Designing a minibinder against a Myxococcia glyoxalase family protein

The target was a Myxococcia protein of the glyoxalase/bleomycin resistance/dioxygenase family, or possibly one domain of it.

Target sequence: MTTGRVATLTFTKLVVDDLDAMCDYYCAVFGLHPGTRERFDDGVGGEPIEEVALVAKPEDLFGSISLMKFESRPPPRPDEVILGFTTPDLPALLDRVRRFGGAPLGKVKDIPLHGIRVAFARDPEGHLCELVELQA

Starting minibinder, 92 residues: MEEEILDRLRGVVKAFRKVLREYEEGGTSVIILRMRENMVGSNIDFLTRQVNKFMAGGEDKEEAERLLEILAEYRAKYAELRAEAEEAVKRQ

In silico complex, binder last:
């Protein structure tokens, strides 16, 4: 029997302050489904946490992103990790960002050599997201 | 709005029913069953919050009220499925 890969990157955890509001934002803006919400008294390094997995399709067991709140301290400063999302319609996604409490940051950039448009936006707590449109 | 909400609700209920059937046949774990069960409830709560925000925006109250009725129907369906899952877990 052959061995599989050593590891696979499956999900990222985003540390947030308002778990409910941020769950609603990511689900409304990016079409993710809220999954199981759980609380652990000794979650990370003995610190209590609460978290919710966000999944792309209702049949998925694991989400590409989870939102996590440390109950005993504020979230870290943003911008250490930037979440990337691809979309077929960047203007429509930016409209959803604005509608649900986020803010586009700067201008849309065209990268004509590759047929790509790129924009940045901050979520309601200031976390940076990179939004990429692949054009035909 | 209504079509997107219905698609989400149908999807999470279908996924839960499938896992419940698999659990009853011995094909999955109680952990996975509980994850699916919780996901249905989380999605109903999320959608209810979205509809309430839409209604607070002041337009199209009739659509918002219809959507809340649909969500209430799915809450009842969820309660029935949850009771079925509880019975299945008691049997092993």
């Amino acid at each position: 029997m052959t061995t599989g890969r050593v590891a696979t990157l499956t999900f990222t955890k985003l540390v947030v302050d308002d778990l409910d509001a941020m769950c609603d934002y990511y689900c409304a803006v990016f079409g993710l489904h809220p999954g199981t919400r759980e609380r652990f008294d000794d979650g990370v390094g003995g610190e209590p946490i609460e978290e919710v997995a966000l999944v792309a399709k209702p049949e998925d067991l694991f989400g590409s992103i989870s939102l996590m709140k440390f109950e005993s301290r504020p979230p870290p400063r943003p911008d250490e990790v930037i979440l990337g999302f691809t979309t077929p319609d960047l203007p429509a996604l930016l409209d959803r960002v604005r509608r649900f409490g986020g803010a586009p940051l700067g201008k849309v950039k065209d990268i004509p050599l590759h047929g790509i448009r790129v924009a940045f936006a901050r979520d309601p707590e200031g976390h940076l997201c990179e939004l990429v449109e692949l054009q035909a | 709005m209504e079509e997107e909400i219905l698609d989400r609700l149908r999807g999470v209920v279908k996924a839960f029913r499938k896992v419940l059937r698999e659990y009853e046949e011995g094909g999955t774990s109680v952990i996975i069953l509980r994850m699916r069960e919780n996901m249905v409830g989380s999605n109903i709560d999320f959608l209810t919050r979205q509809v309430n925000k839409f209604m607070a925006g002041g337009e199209d109250k009739e659509e918002a009220e219809r959507l809340l009725e649909i969500l209430a129907e799915y809450r009842a369906k969820y309660a029935e499925l949850r009771a079925e899952a509880e019975e299945a877990v008691k049997r092993q």

The site took in a target helix bearing D24 and C27, a strand running through P34, G35 and T36, and a loop from P58 to F62. The starting binder met this surface mostly with its second helix, while E4 and R8 reached over from its first. All structures and effects on binding described here were computed, and none was tested experimentally.

1. The first change was R36V, in the binder's second helix. The arginine had hydrogen-bonded to the backbone of target P58, E59 and D60 and rested against E59 and L61. Swapping in valine was predicted to leave an about equally good binder. Valine only grazed target L61, but binder M35 gained contact with that leucine, perhaps offsetting the loss. The starting design remained the current lead.

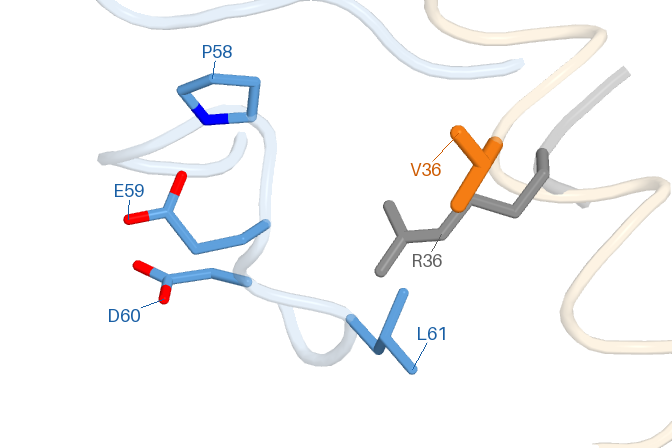
R36V beside target P58, E59, D60 and L61, with the old side chain in gray, the new one in orange and target residues in blue. Each close-up shows one of several predicted models, with close polar atoms joined by dashes; the description keeps to bonds found in a majority of the models.

2. R8I replaced a first-helix arginine that had hydrogen-bonded to the backbone of target C27 and L32 and touched H33. With this change adopted, the target was expected to be held far more tightly, and the variant became the current lead. The binder shifted, setting I8 against target P58 and bringing binder M35, N38 and M39 into new contacts with target L61, R37 and T36, respectively. Binder E4 lost its salt bridge to target R96. The benefit probably came from both the nonpolar contact with proline and the reseating of the whole binder.

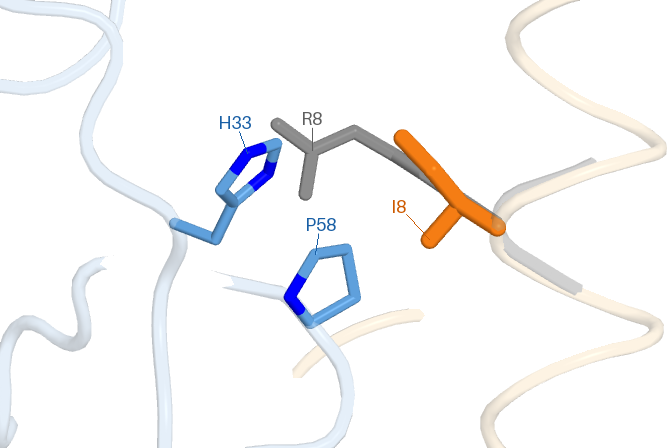
R8I near target H33 and P58, with the old binder laid onto the new pose.

3. M35H, N38K and S42V came together in the second helix. M35 had nestled against target T36, L61 and F62, N38 had touched target T36 and bonded to the R37 backbone, and S42 had bonded to the target's G35 backbone. Under these changes, predicted affinity fell sharply. The binder could not be placed reliably, and this variant alone could not assign the blame.

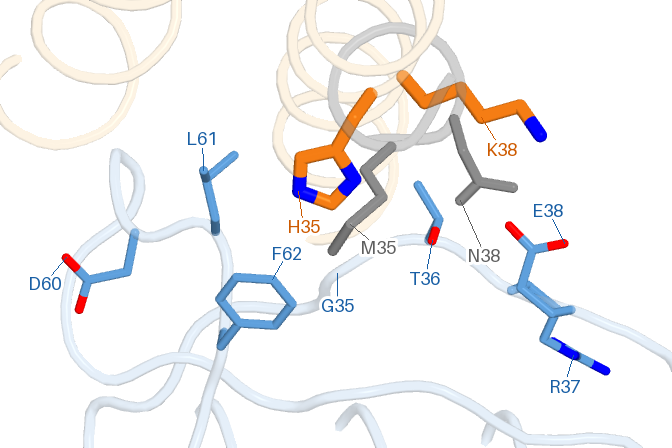
M35H and N38K near target T36, R37, L61 and F62.

4. N38K was next made alone, replacing the asparagine that met target T36 and R37. With lysine, the modeled binder held the target far less firmly and had no dependable position. This change was therefore enough for a large loss, possibly because a long, positive side chain suited the strand near target R37 poorly.

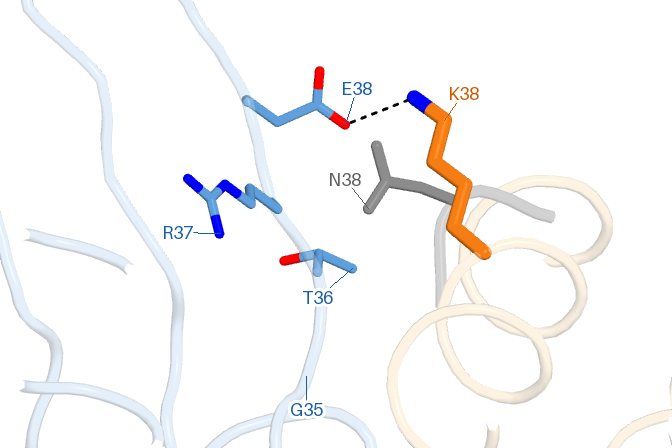
N38K beside target G35, T36, R37 and E38.

5. I32L, N43Q and R49G spanned the second helix. I32 had touched target L61, N43 had bonded to the target's P34 backbone, and R49 had formed salt bridges with target D20 and D24 while lying near the like-charged R37. For this variant, computed association was strongly disfavored relative to the current lead. No trustworthy arrangement emerged. Trading salt bridges for a helix-loosening glycine was a plausible cause, though the changes were not separated.

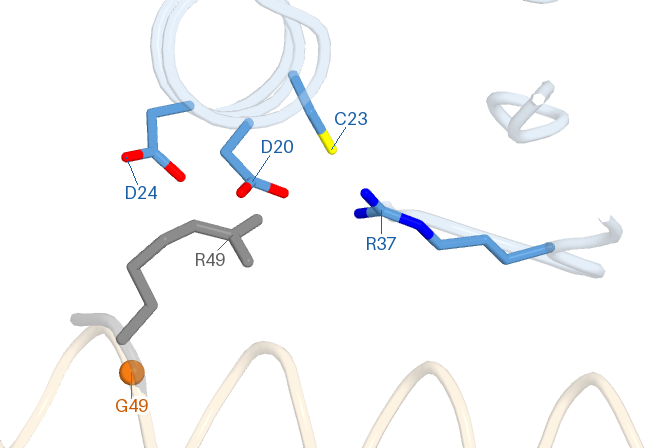
R49G near target D20, C23, D24 and R37.

6. R36H replaced an arginine that now bonded to the target's E59 backbone and leaned on L61. Applied to the current lead, it was predicted to disfavor binding heavily. The binder's placement became uncertain, perhaps because histidine lacked the reach to engage the loop in the same way.

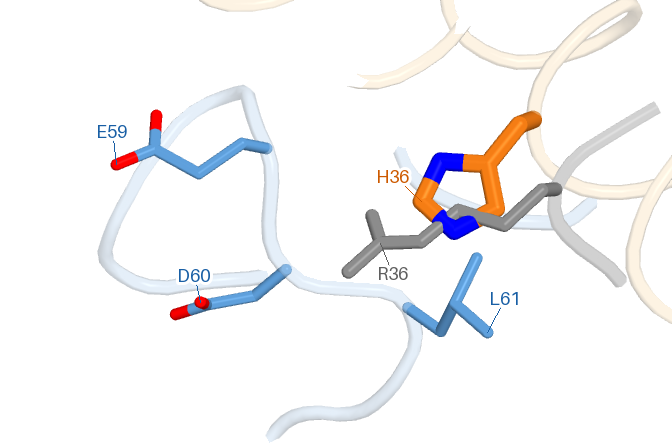
R36H beside target E59, D60 and L61.

7. R36A cut the same arginine, with its contacts to target E59 and L61, down to a methyl group. Swapping in alanine left a much weaker predicted binder. It scarcely reached target L61, and binder M35, N38 and M39 lost contacts with the target strand, although new ones appeared elsewhere. Since valine had been tolerated before R8I, the shifted binder may have depended more on this arginine.

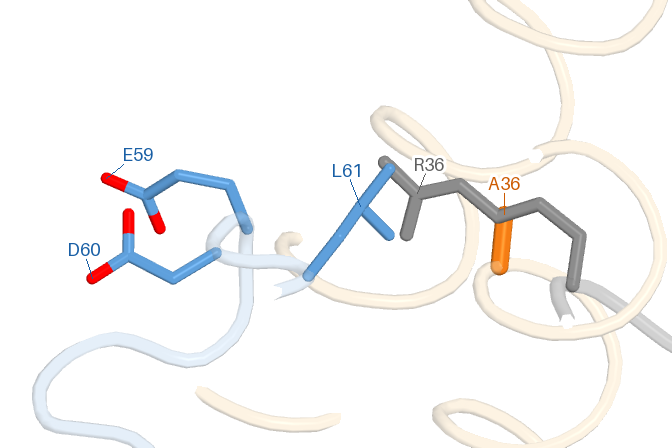
R36A beside target E59, D60 and L61.

8. M35F put an aromatic ring where methionine had fitted among target T36, L61 and F62. Were it adopted, the target was expected to be held far more weakly. The modeled complex was too uncertain to read, but a rigid ring may not have fitted a space that accepted a flexible chain.

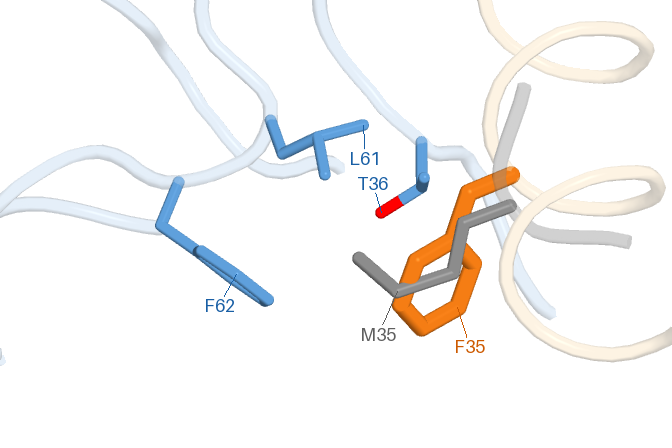
M35F among target T36, L61 and F62.

9. N38D exchanged the amide that met target T36 and the R37 backbone for an acid of similar size. Under this change, computed affinity dropped steeply, and no reliable placement remained. Because lysine had also fared badly, the position seemed to prefer a neutral amide, able to both donate and accept hydrogen bonds, over either charge.

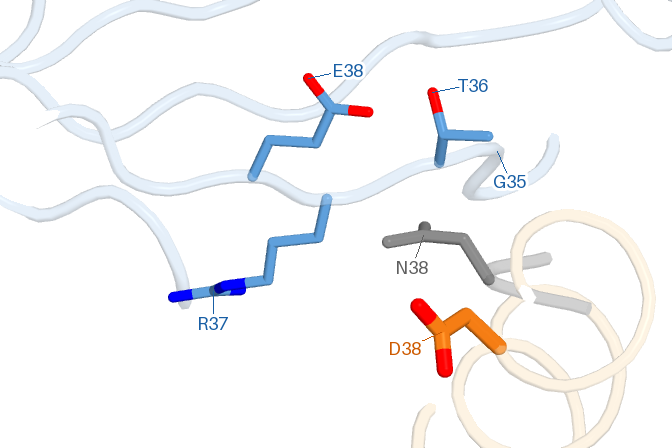
N38D beside target G35, T36, R37 and E38.

10. K53Y replaced a second-helix lysine that had formed a salt bridge with target D24. With tyrosine, the binder was predicted to hold the target much less firmly. The ring found no lasting partner, and binder F46 lost contact with target C23. The missing charge pair was the likely cost.

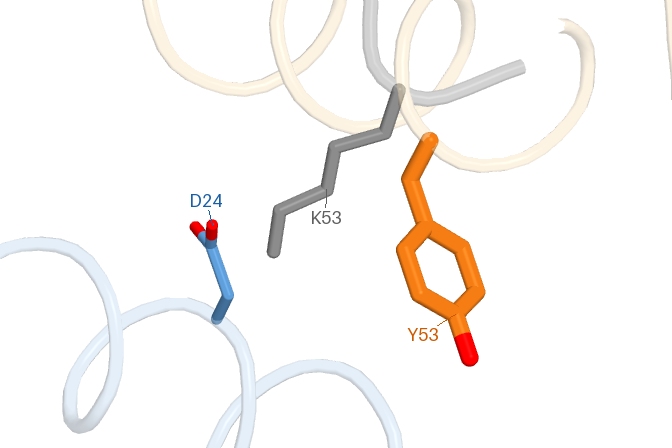
K53Y near target D24.

11. M35N, R49N and Q50K altered both ends of the interface. M35 had lain against target T36, L61 and F62, R49 had paired with target D20 and D24, and Q50 had hydrogen-bonded to that same D24. For this variant, modeled association was far less favorable than for the current lead, with no clear binding position. Lost nonpolar contact and lost salt bridges could both have contributed.

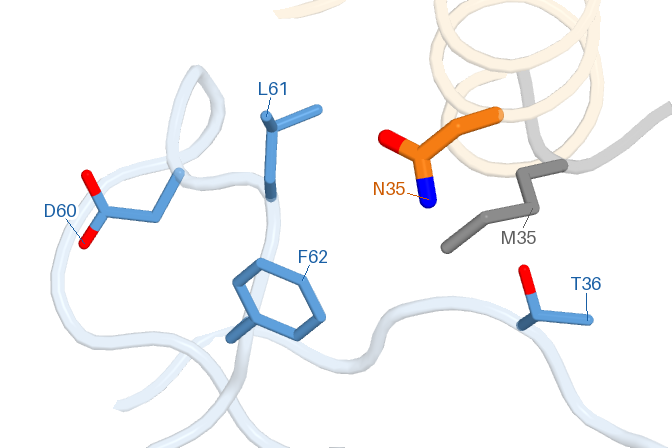
M35N near target T36, D60, L61 and F62.

12. M39V shortened a second-helix residue that had touched target G35, T36 and L61. Applied to the current lead, it favored predicted binding and was carried forward alongside R8I. Valine kept the contacts with target G35 and T36 and gave up L61. Nothing new formed, so the contacts did not explain the gain.

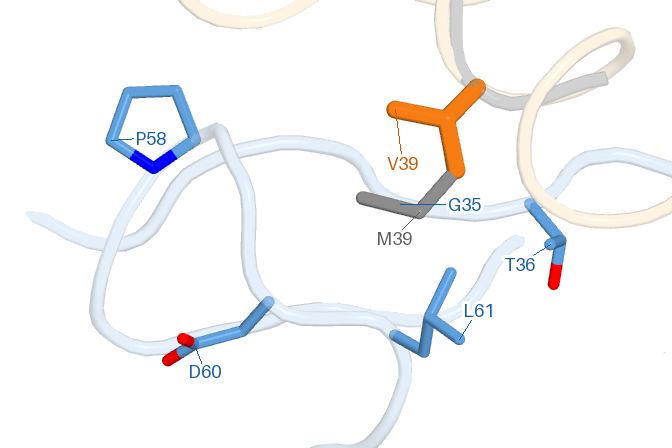
M39V near target G35, T36, P58, D60 and L61.

13. R34N changed a second-helix arginine that had no consistent contact with the target. Swapping in asparagine was predicted to leave a far weaker binder, and its position could not be pinned down. The contacts offered no explanation, although asparagine generally supports a helix less well than arginine.

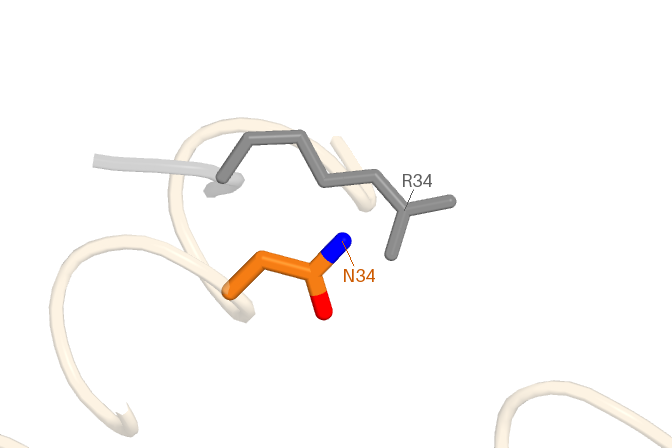
R34N, with no target residue close enough to be drawn.

14. S42E replaced the small serine that bonded to the target's G35 backbone. With glutamate adopted, the target was expected to be held more weakly. The new side chain touched target P34, R37 and V52 and formed a salt bridge with R37, but the backbone bond disappeared, as did the contact between binder F46 and target C23. The added contacts apparently did not repay those losses.

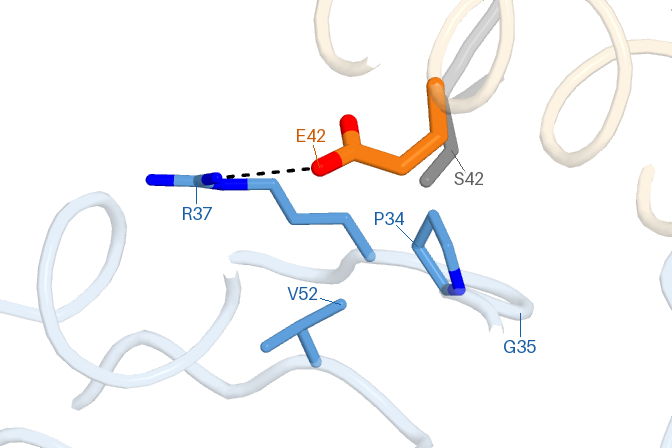
S42E among target P34, G35, R37 and V52.

15. V19I, in the first helix, came with E37K and V39Q in the second. Neither V19 nor E37 had touched the target consistently, while V39 had rested on target G35 and T36. Under these changes, predicted affinity rose, and the variant became the current lead. Q39 still touched target G35 and added hydrogen bonds to the P58 and D60 backbone, whereas binder I19 and K37 found no steady partners. Binder R34 and N38 engaged target E38, and the binder's M35 backbone bonded to target T36, though a few contacts were lost, including N38's bond to target R37. Glutamine's bridging of strand and loop may have helped, but no variant isolated it.

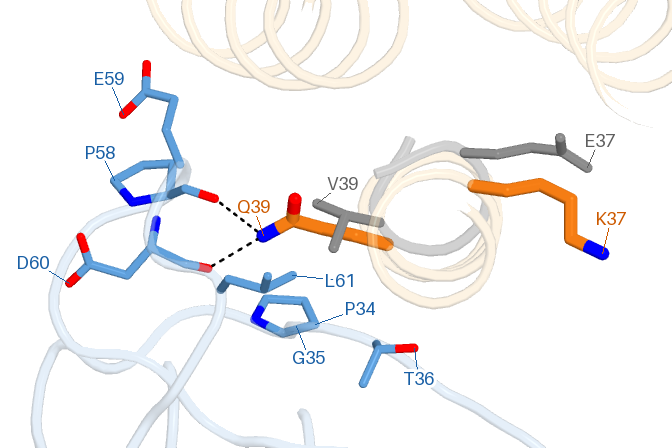
V39Q and E37K with target G35, T36, P58 and D60.

16. R36Q put a neutral amide in place of the arginine that still met the target's E59 backbone and L61. With glutamine, the modeled binder held the target far less firmly and lacked a credible placement. As with histidine and alanine, the result suggested that the shifted binder relied on arginine's length or charge.

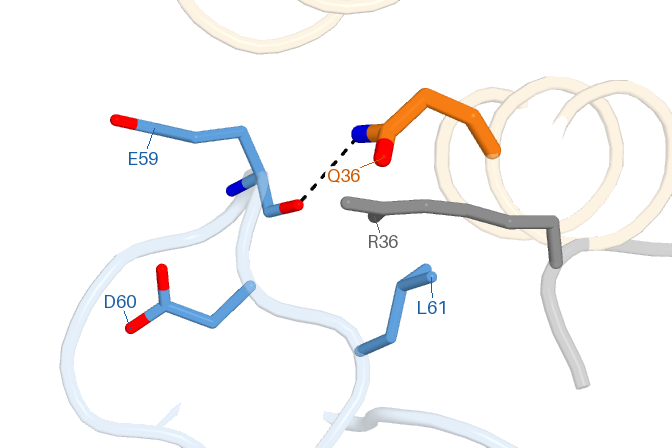
R36Q beside target E59, D60 and L61.

The best design overall was variant 15, which differed from the start by R8I, V19I, E37K and M39Q. It was predicted to bind far better than the starting design, and its interface was modeled with confidence.

Final sequence: MEEEILDILRGVVKAFRKILREYEEGGTSVIILRMRKNQVGSNIDFLTRQVNKFMAGGEDKEEAERLLEILAEYRAKYAELRAEAEEAVKRQ

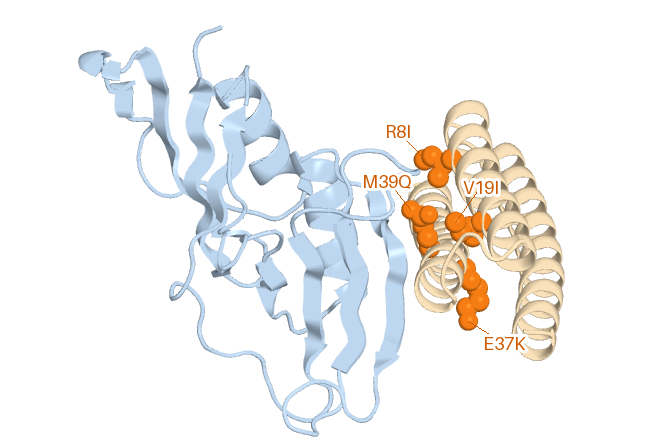
The final complex, with the target in pale blue, the binder in pale orange and side chains that differ from the start as orange spheres.

At the target's loop, the predictions favored nonpolar side chains: isoleucine at binder position 8 against target P58, and a flexible methionine at 35 against target L61 and F62, with binder I32 alongside. Once I8 was present, they also favored arginine at 36 over histidine, alanine or glutamine. Along the target's strand, the preferred design used neutral hydrogen-bonding residues, binder N38, S42 and N43. At 39, valine was favored over methionine, and glutamine did better still in company with two other changes.

At the target's helix, the favored design laid binder F46 against target D24 and C27 and met the acidic D20 and D24 with binder R49, Q50 and K53. The predictions argued against a charge at binder position 38, phenylalanine at 35, glutamate at 42 and tyrosine in place of the positive charge at 53. They also disfavored asparagine at 34, even when the arginine there appeared to have no steady partner on the target.